# A nanobody against a mycobacterial propionyl-CoA carboxylase regulator

An arginine on one of the target's helices was the most distinctive residue of this site, a long, charged side chain beside a patch of leucines. The target was a propionyl-CoA carboxylase regulator from Mycobacteriaceae, and the binder was a 125-residue nanobody, numbered sequentially along its chain.

Target sequence: MRNTRREWDRTVTIDENAIQMRLGANIKACREKLGLAQTTLGERSGIHRTYINQLENGHKNLTVVVLSRLADALGTTPSALTKGILNEEPQDSDTDATG

Starting nanobody: QVQLQESGGGTVQPGGSLKLSCSAAPELISRGYNFGWFRQAPGQEREFVAGILWRWGNAYYADSVKGRFTISRDNAMNAVYLQMNSVKAEDTAVYYCAAARGLFPPGNVAAVDYWGQGTQVTVSS

The predicted pose of the binder on its target:
Amino acid sequence: MRNTRREWDRTVTIDENAIQMRLGANIKACREKLGLAQTTLGERSGIHRTYINQLENGHKNLTVVVLSRLADALGTTPSALTKGILNEEPQDSDTDATG
Amino acid sequence: QVQLQESGGGTVQPGGSLKLSCSAAPELISRGYNFGWFRQAPGQEREFVAGILWRWGNAYYADSVKGRFTISRDNAMNAVYLQMNSVKAEDTAVYYCAAARGLFPPGNVAAVDYWGQGTQVTVSS
């Protein structure tokens, strides 16, 4: 029922695809900053490399436990990895001065 | 009680080498902190130099020092090192050891939890 996206859609809307893309991009950026291969991240986190590839490309809805394993393996925190995943601002570089 | 203590600063000629050390309190290591070096030249803001993941040993660098500086750590000594090679006049600064729960820049620039007192490095002929 496509036209059911009326008033309640506009007031309670979570863009799951955007969240997954942004979280995946954050994880990928962190991994690449450290010079880690996806296979190495998989070994450290206990997560299969194929799943790592899919999540970095925005194709997975991570559980909190999986996110925490990735954060630990990357030497960071779930808080850092989830920064900005709900950001809908016109320009990404100045979302909240996350410097 | 000091959490981070730097040593090894001094005067070095351009093209020379110098090794900085940082003694880290064991409780920072057990609480999952990562370590790094920042520097501050006169009249400048403090800038990131290098960081290291304590647990895994992975290192990362500011572009300005990549290929010339090496960060490392010694688990037995609870120490973080910065080997500075091929130094330039622009490397003259006070160098600070730093600790945080995440990676240093981006995202971590304002989130450093502990700073050392700093050690002066002067590159001069």

That arginine, R44, faced the nanobody's CDR2, as did the target's D72, while CDR3 reached the target's C30, K33 and L34. All structures and binding outcomes here were computed, not measured. Each trial made substitutions in the best design so far, called the template.

## CDR2 and CDR3 across the helices

Trial 1 combined R55Y and W56L in CDR2. R55 had formed a salt bridge with the target's D72, while W56 lay against target R44 and hydrogen-bonded to the backbone of A73. Once both were made, the predicted interaction was severely undermined. No reliable pose emerged, perhaps because the charge pair and the indole were lost together.

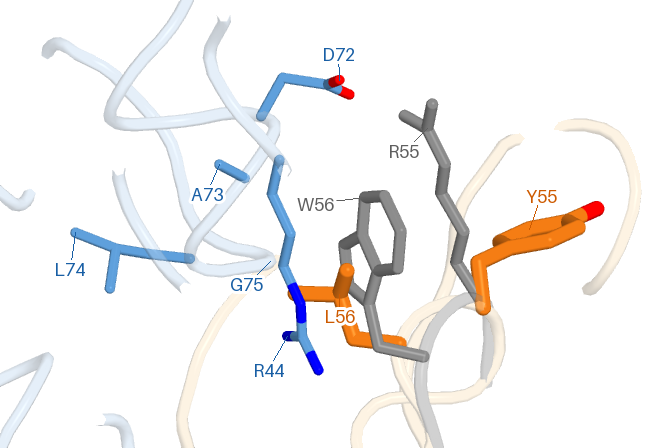
R55Y and W56L overlaid on the template's pose near R44, D72 and A73, with old side chains gray, new ones orange and target residues blue. Each close-up shows one of several predicted models, with close polar atoms joined by dashes; a bond that most other predictions lack is treated as absent in the text.

Trial 2 paired L53I with F104L. L53 had rested on the target's L34 and G75, and F104 made a backbone hydrogen bond to target K33. For predicted binding, the pair was harmful. The pose became uncertain; isoleucine's earlier branching may have fitted poorly, but neither change was isolated.

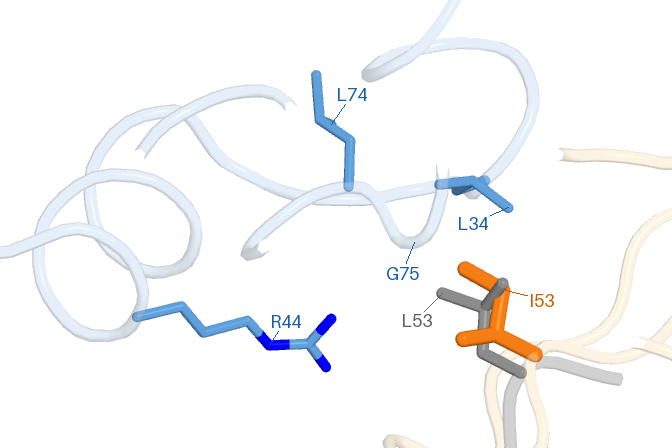
L53I near target L34, L74 and G75.

Trial 3 made R101Y in CDR3, where arginine had only grazed the target's G75–T77 loop. The variant's predicted affinity was lower than the template's. It had no dependable pose, and such light original contacts hardly explained the loss.

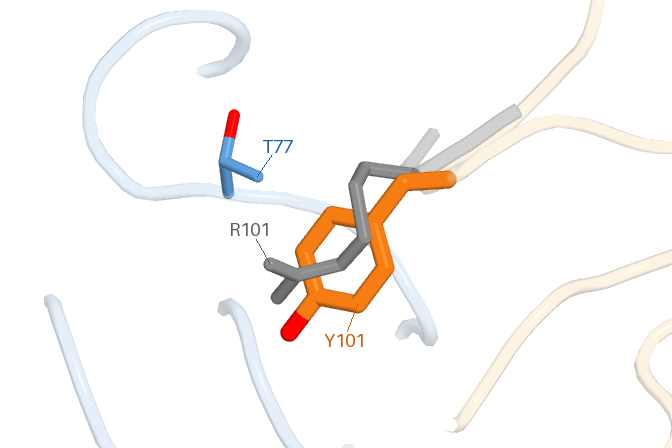
R101Y beside target T77.

Trial 4 brought together R55T, at the salt bridge to target D72, and P106L, where proline had brushed target K33. With these in place, the modelled interaction was badly weakened. The binding mode was unresolved, plausibly because short, neutral threonine could not pair with the aspartate, though P106L may have contributed.

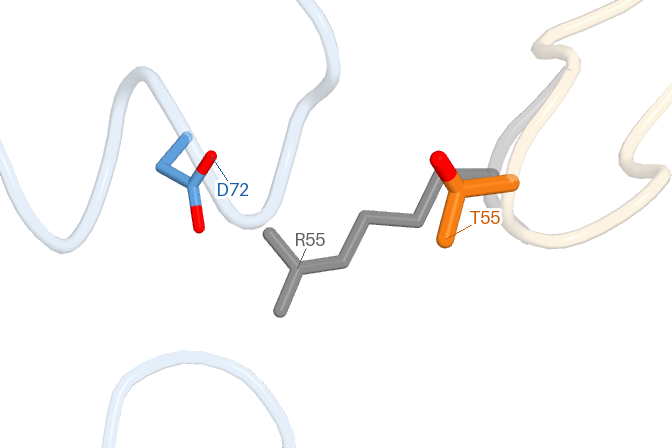
R55T overlaid on the template's pose beside target D72.

Trial 5 made L103V and P105K. L103 had nestled against the target's C30 and L34, while P105 skimmed target K33. For computed binding, this was very harmful, leaving no trustworthy pose. Valine may have fallen short of the hydrophobic patch, or the new lysine may have repelled K33.

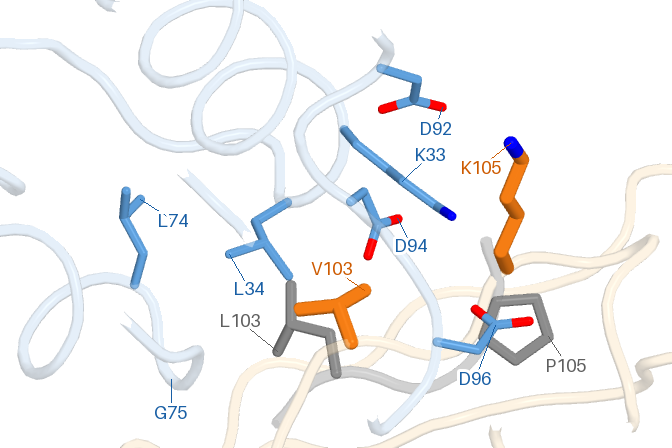
L103V and P105K near target K33, L34 and L74.

Trial 6 joined W56G, at the tryptophan covering target R44, with F104Y, at the backbone bond to target K33. Predicted affinity fell far below the template's. No convincing complex formed, and losing the whole indole seemed a likelier cause than adding a hydroxyl.

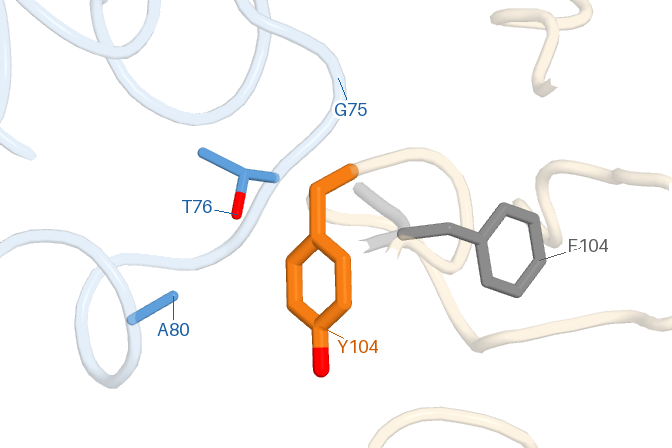
F104Y overlaid on the template's pose near target G75, T76 and A80.

Trial 7 tested W56D alone, at the residue contacting the target's R44 and A73. Once it was made, the predicted interaction was greatly undermined and the pose was undefined. Although aspartate can pair with arginine, this position apparently needed tryptophan's broad face or its hydrogen bond.

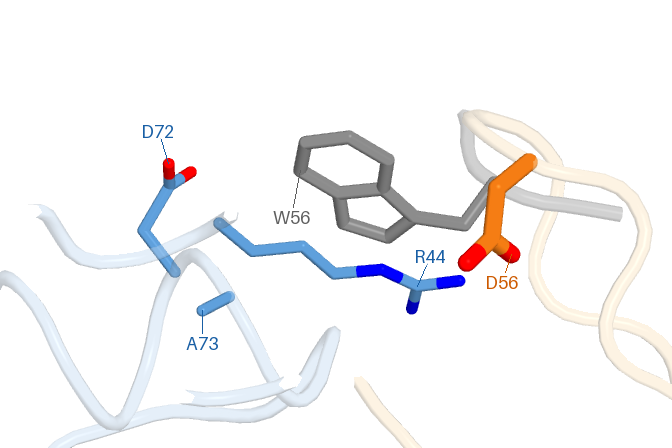
W56D overlaid on the template's pose near target R44, D72 and A73.

## The threonine loop and its surroundings

Trial 8 introduced G102Y, where glycine had lightly touched the target's G75 and T76. The substitution was harmful to modelled binding. The nanobody could not be placed reliably, suggesting too little room for an aromatic ring.

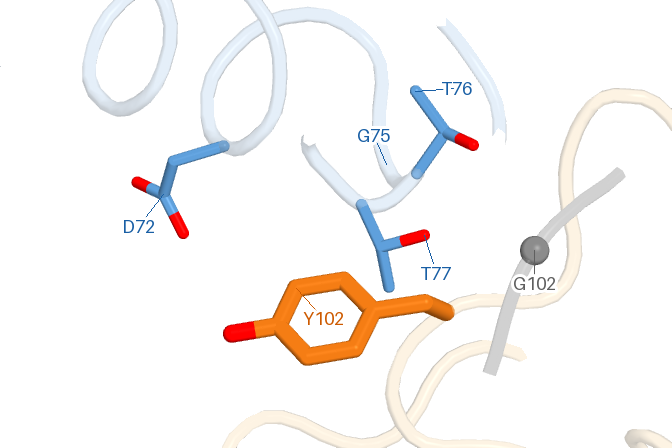
G102Y beside target G75, T76 and T77.

Trial 9 made R101I, again at the arginine skimming the target's G75–T77 loop. Predicted affinity was about the same, and the template stayed. I101 packed against target T77, so a positive charge seemed dispensable here.

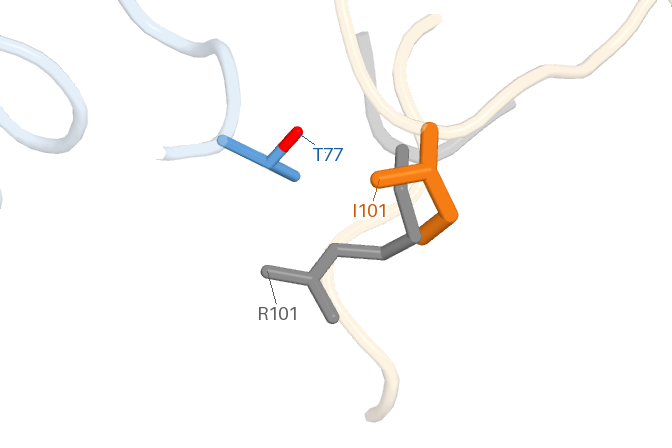
R101I beside target T77.

Trial 10 combined R55A, at the partner of target D72, with A110V, at a CDR3 residue lacking steady target contact. With both made, the computed interaction was severely weakened and no clear pose remained. Loss of the salt bridge was the likelier cause, although A110V could have altered the loop.

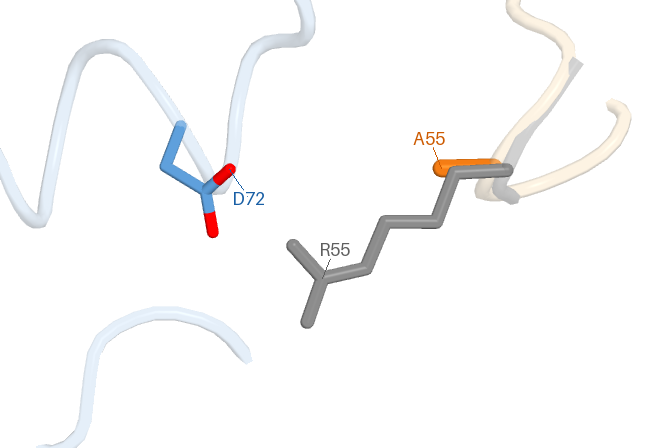
R55A overlaid on the template's pose beside target D72.

Trial 11 paired Y60L with R101K. Y60 had lain on the target's K33 and L34, and R101 at the edge of the target's loop. For predicted binding, the pair was inconsequential, and it was not kept. L60 retained tyrosine's partners, suggesting that nonpolar contact sufficed, and K101 grazed target T77. The pose shifted, moving W56's hydrogen bond from the backbone of target A73 to that of D72.

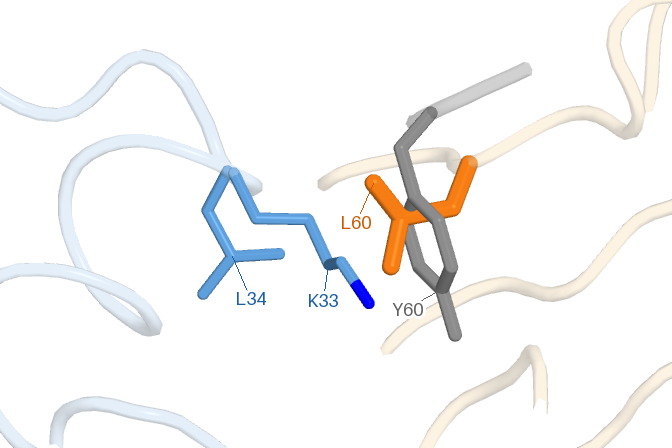
Y60L beside target K33 and L34.

Trial 12 made R101K, at that same loop edge, with L103Y, at the leucine on the target's C30 and L34. Expected affinity was far lower than the template's, with no settled pose. Since R101K had just been tolerated, the bulky tyrosine was the main suspect.

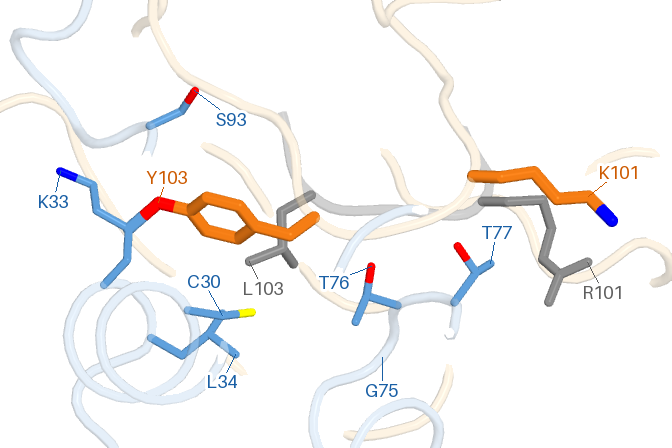
L103Y and R101K near target C30, L34 and T77.

Trial 13 combined R55K, at the salt bridge to target D72, with G102T, at the glycine brushing target G75 and T76. Once these were made, the predicted interaction was strengthened, and the variant became the template. K55 kept the salt bridge, T102 packed against target A80, and W56 gained a hydrogen bond to the backbone of target D72. Threonine may have filled a space too small for tyrosine, but the credit could not be divided.

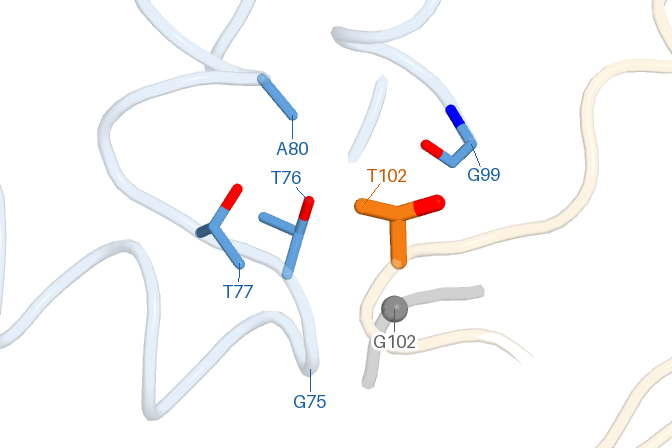
G102T near target T76, T77 and A80.

## Around the target's R44, D72 and K33

Trial 14 paired N58V with L103Y. N58 in CDR2 had hydrogen-bonded to target R44, and L103 sat on target C30 and L34. For modelled binding, the combination was very harmful. The pose was again indeterminate; valine could not make that hydrogen bond, and the tyrosine was already suspect.

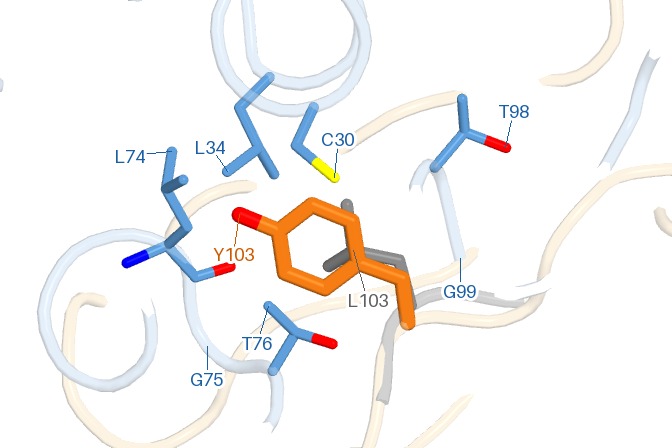
L103Y overlaid on the template's pose near target C30, L34 and L74.

Trial 15 made K55D and T102N, replacing the partners of the target's D72 and A80, respectively. Predicted affinity dropped far below the template's. No credible pose was found, probably because D55 faced a like charge, though asparagine may also have suited A80 poorly.

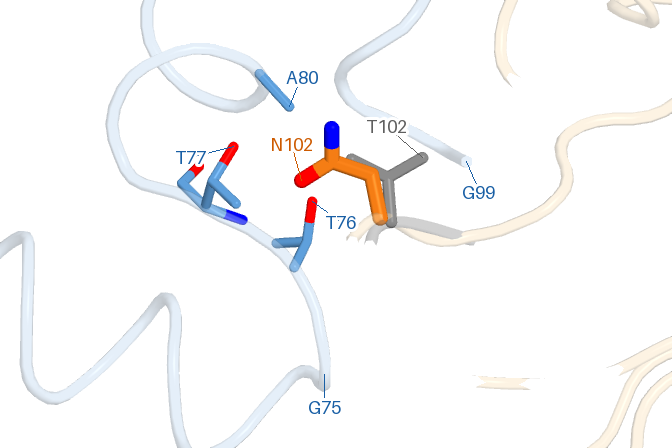
T102N overlaid on the template's pose near target T77 and A80.

Trial 16 combined N58Q, at the hydrogen bond to target R44, with F104L, at the backbone bond to target K33. With both made, the predicted interaction was roughly preserved, and the template was unchanged. Q58 kept its bond and reached the target's L34 and L36. L104 lost steady contact while P106 settled against target K33, so gains and losses may have cancelled. This tolerance of F104L also cast suspicion on L53I in trial 2, albeit in a different template.

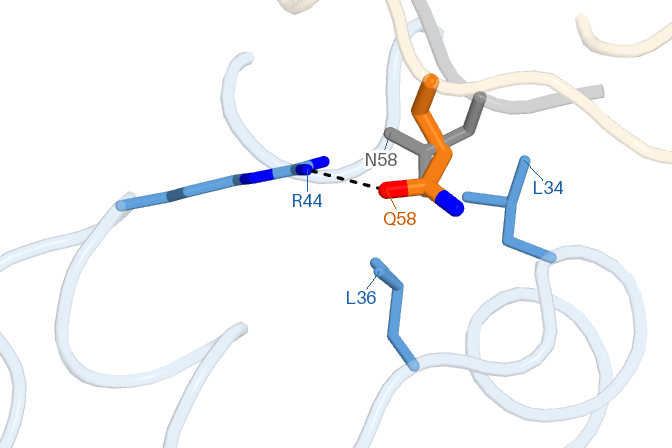
N58Q near target L34, L36 and R44.

Trial 17 tested L103A alone, at the contact with the target's C30 and L34. It was highly detrimental to computed binding and left no reliable pose. Taken with the valine and tyrosine variants, this suggested that the patch needed something close to leucine's size and shape.

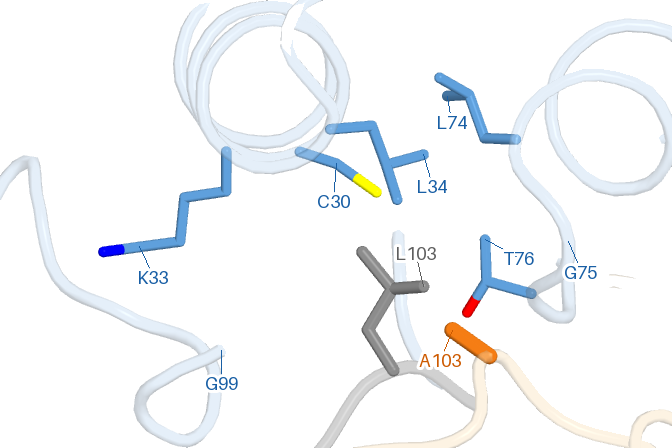
L103A near target C30, L34 and L74.

Trial 18 made P105E and P106A, replacing the CDR3 prolines that had brushed target K33. Predicted affinity was higher, and this became the template. E105 still only grazed K33 and A106 had no steady contact, so the contacts did not explain the gain. Charge attraction or a more relaxed loop might have helped.

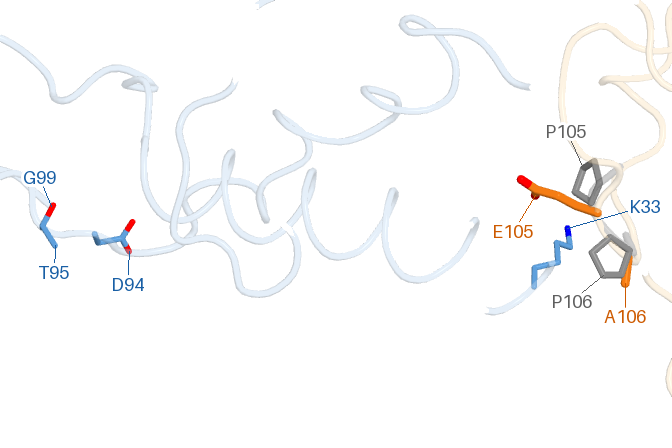
P105E and P106A near target K33.

Trial 19 made N58D alone, where asparagine had hydrogen-bonded to target R44. Once it was made, the predicted interaction was greatly strengthened, and the substitution was kept. D58 formed a salt bridge with R44, probably by adding a complementary charge with almost no change in shape.

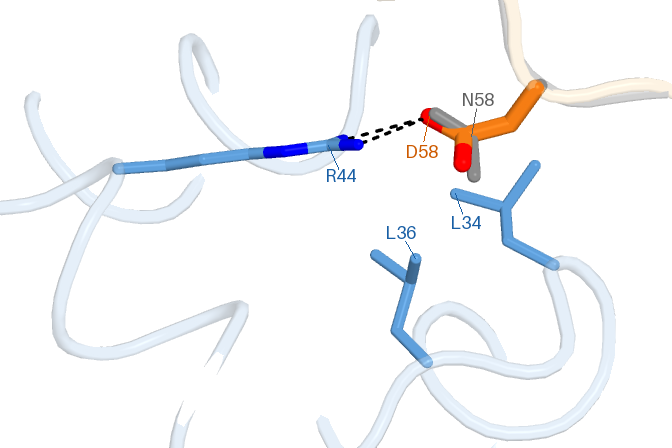
N58D near target L34, L36 and R44.

## What the target wanted from a binder

The best design came from trial 19 and carried R55K, N58D, G102T, P105E and P106A. It had a confidently modelled interface and was predicted to bind far better than the starting nanobody.

Final nanobody: QVQLQESGGGTVQPGGSLKLSCSAAPELISRGYNFGWFRQAPGQEREFVAGILWKWGDAYYADSVKGRFTISRDNAMNAVYLQMNSVKAEDTAVYYCAAARTLFEAGNVAAVDYWGQGTQVTVSS

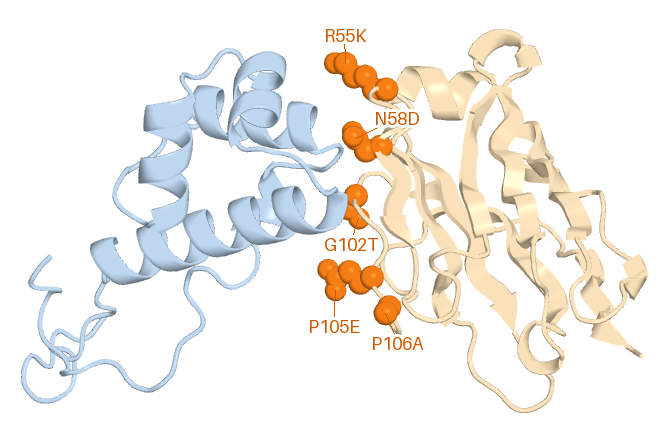
The final complex, with the target pale blue, the binder pale orange and side chains that differ from the start as orange spheres.

In CDR2, the predictions favored complementary charges: aspartate at 58 for the target's R44, and lysine or arginine at 55 for its D72. Between them, they favored tryptophan at 56, covering target R44 and A73 and hydrogen-bonding to the D72 backbone. The nanobody's L53 and Y60 supplied nonpolar contact around target L34, while its N34, never varied, bonded to the backbone of target G75.

In CDR3, they favored leucine at 103 against the target's C30 and L34 and, as parts of paired changes, threonine at 102 against target A80 and glutamate and alanine at 105 and 106. Positions 60, 101 and 104 tolerated some aliphatic replacements. The predictions argued against losing the positive charge at 55, replacing W56, shrinking or enlarging L103, and placing tyrosine at 101 or 102.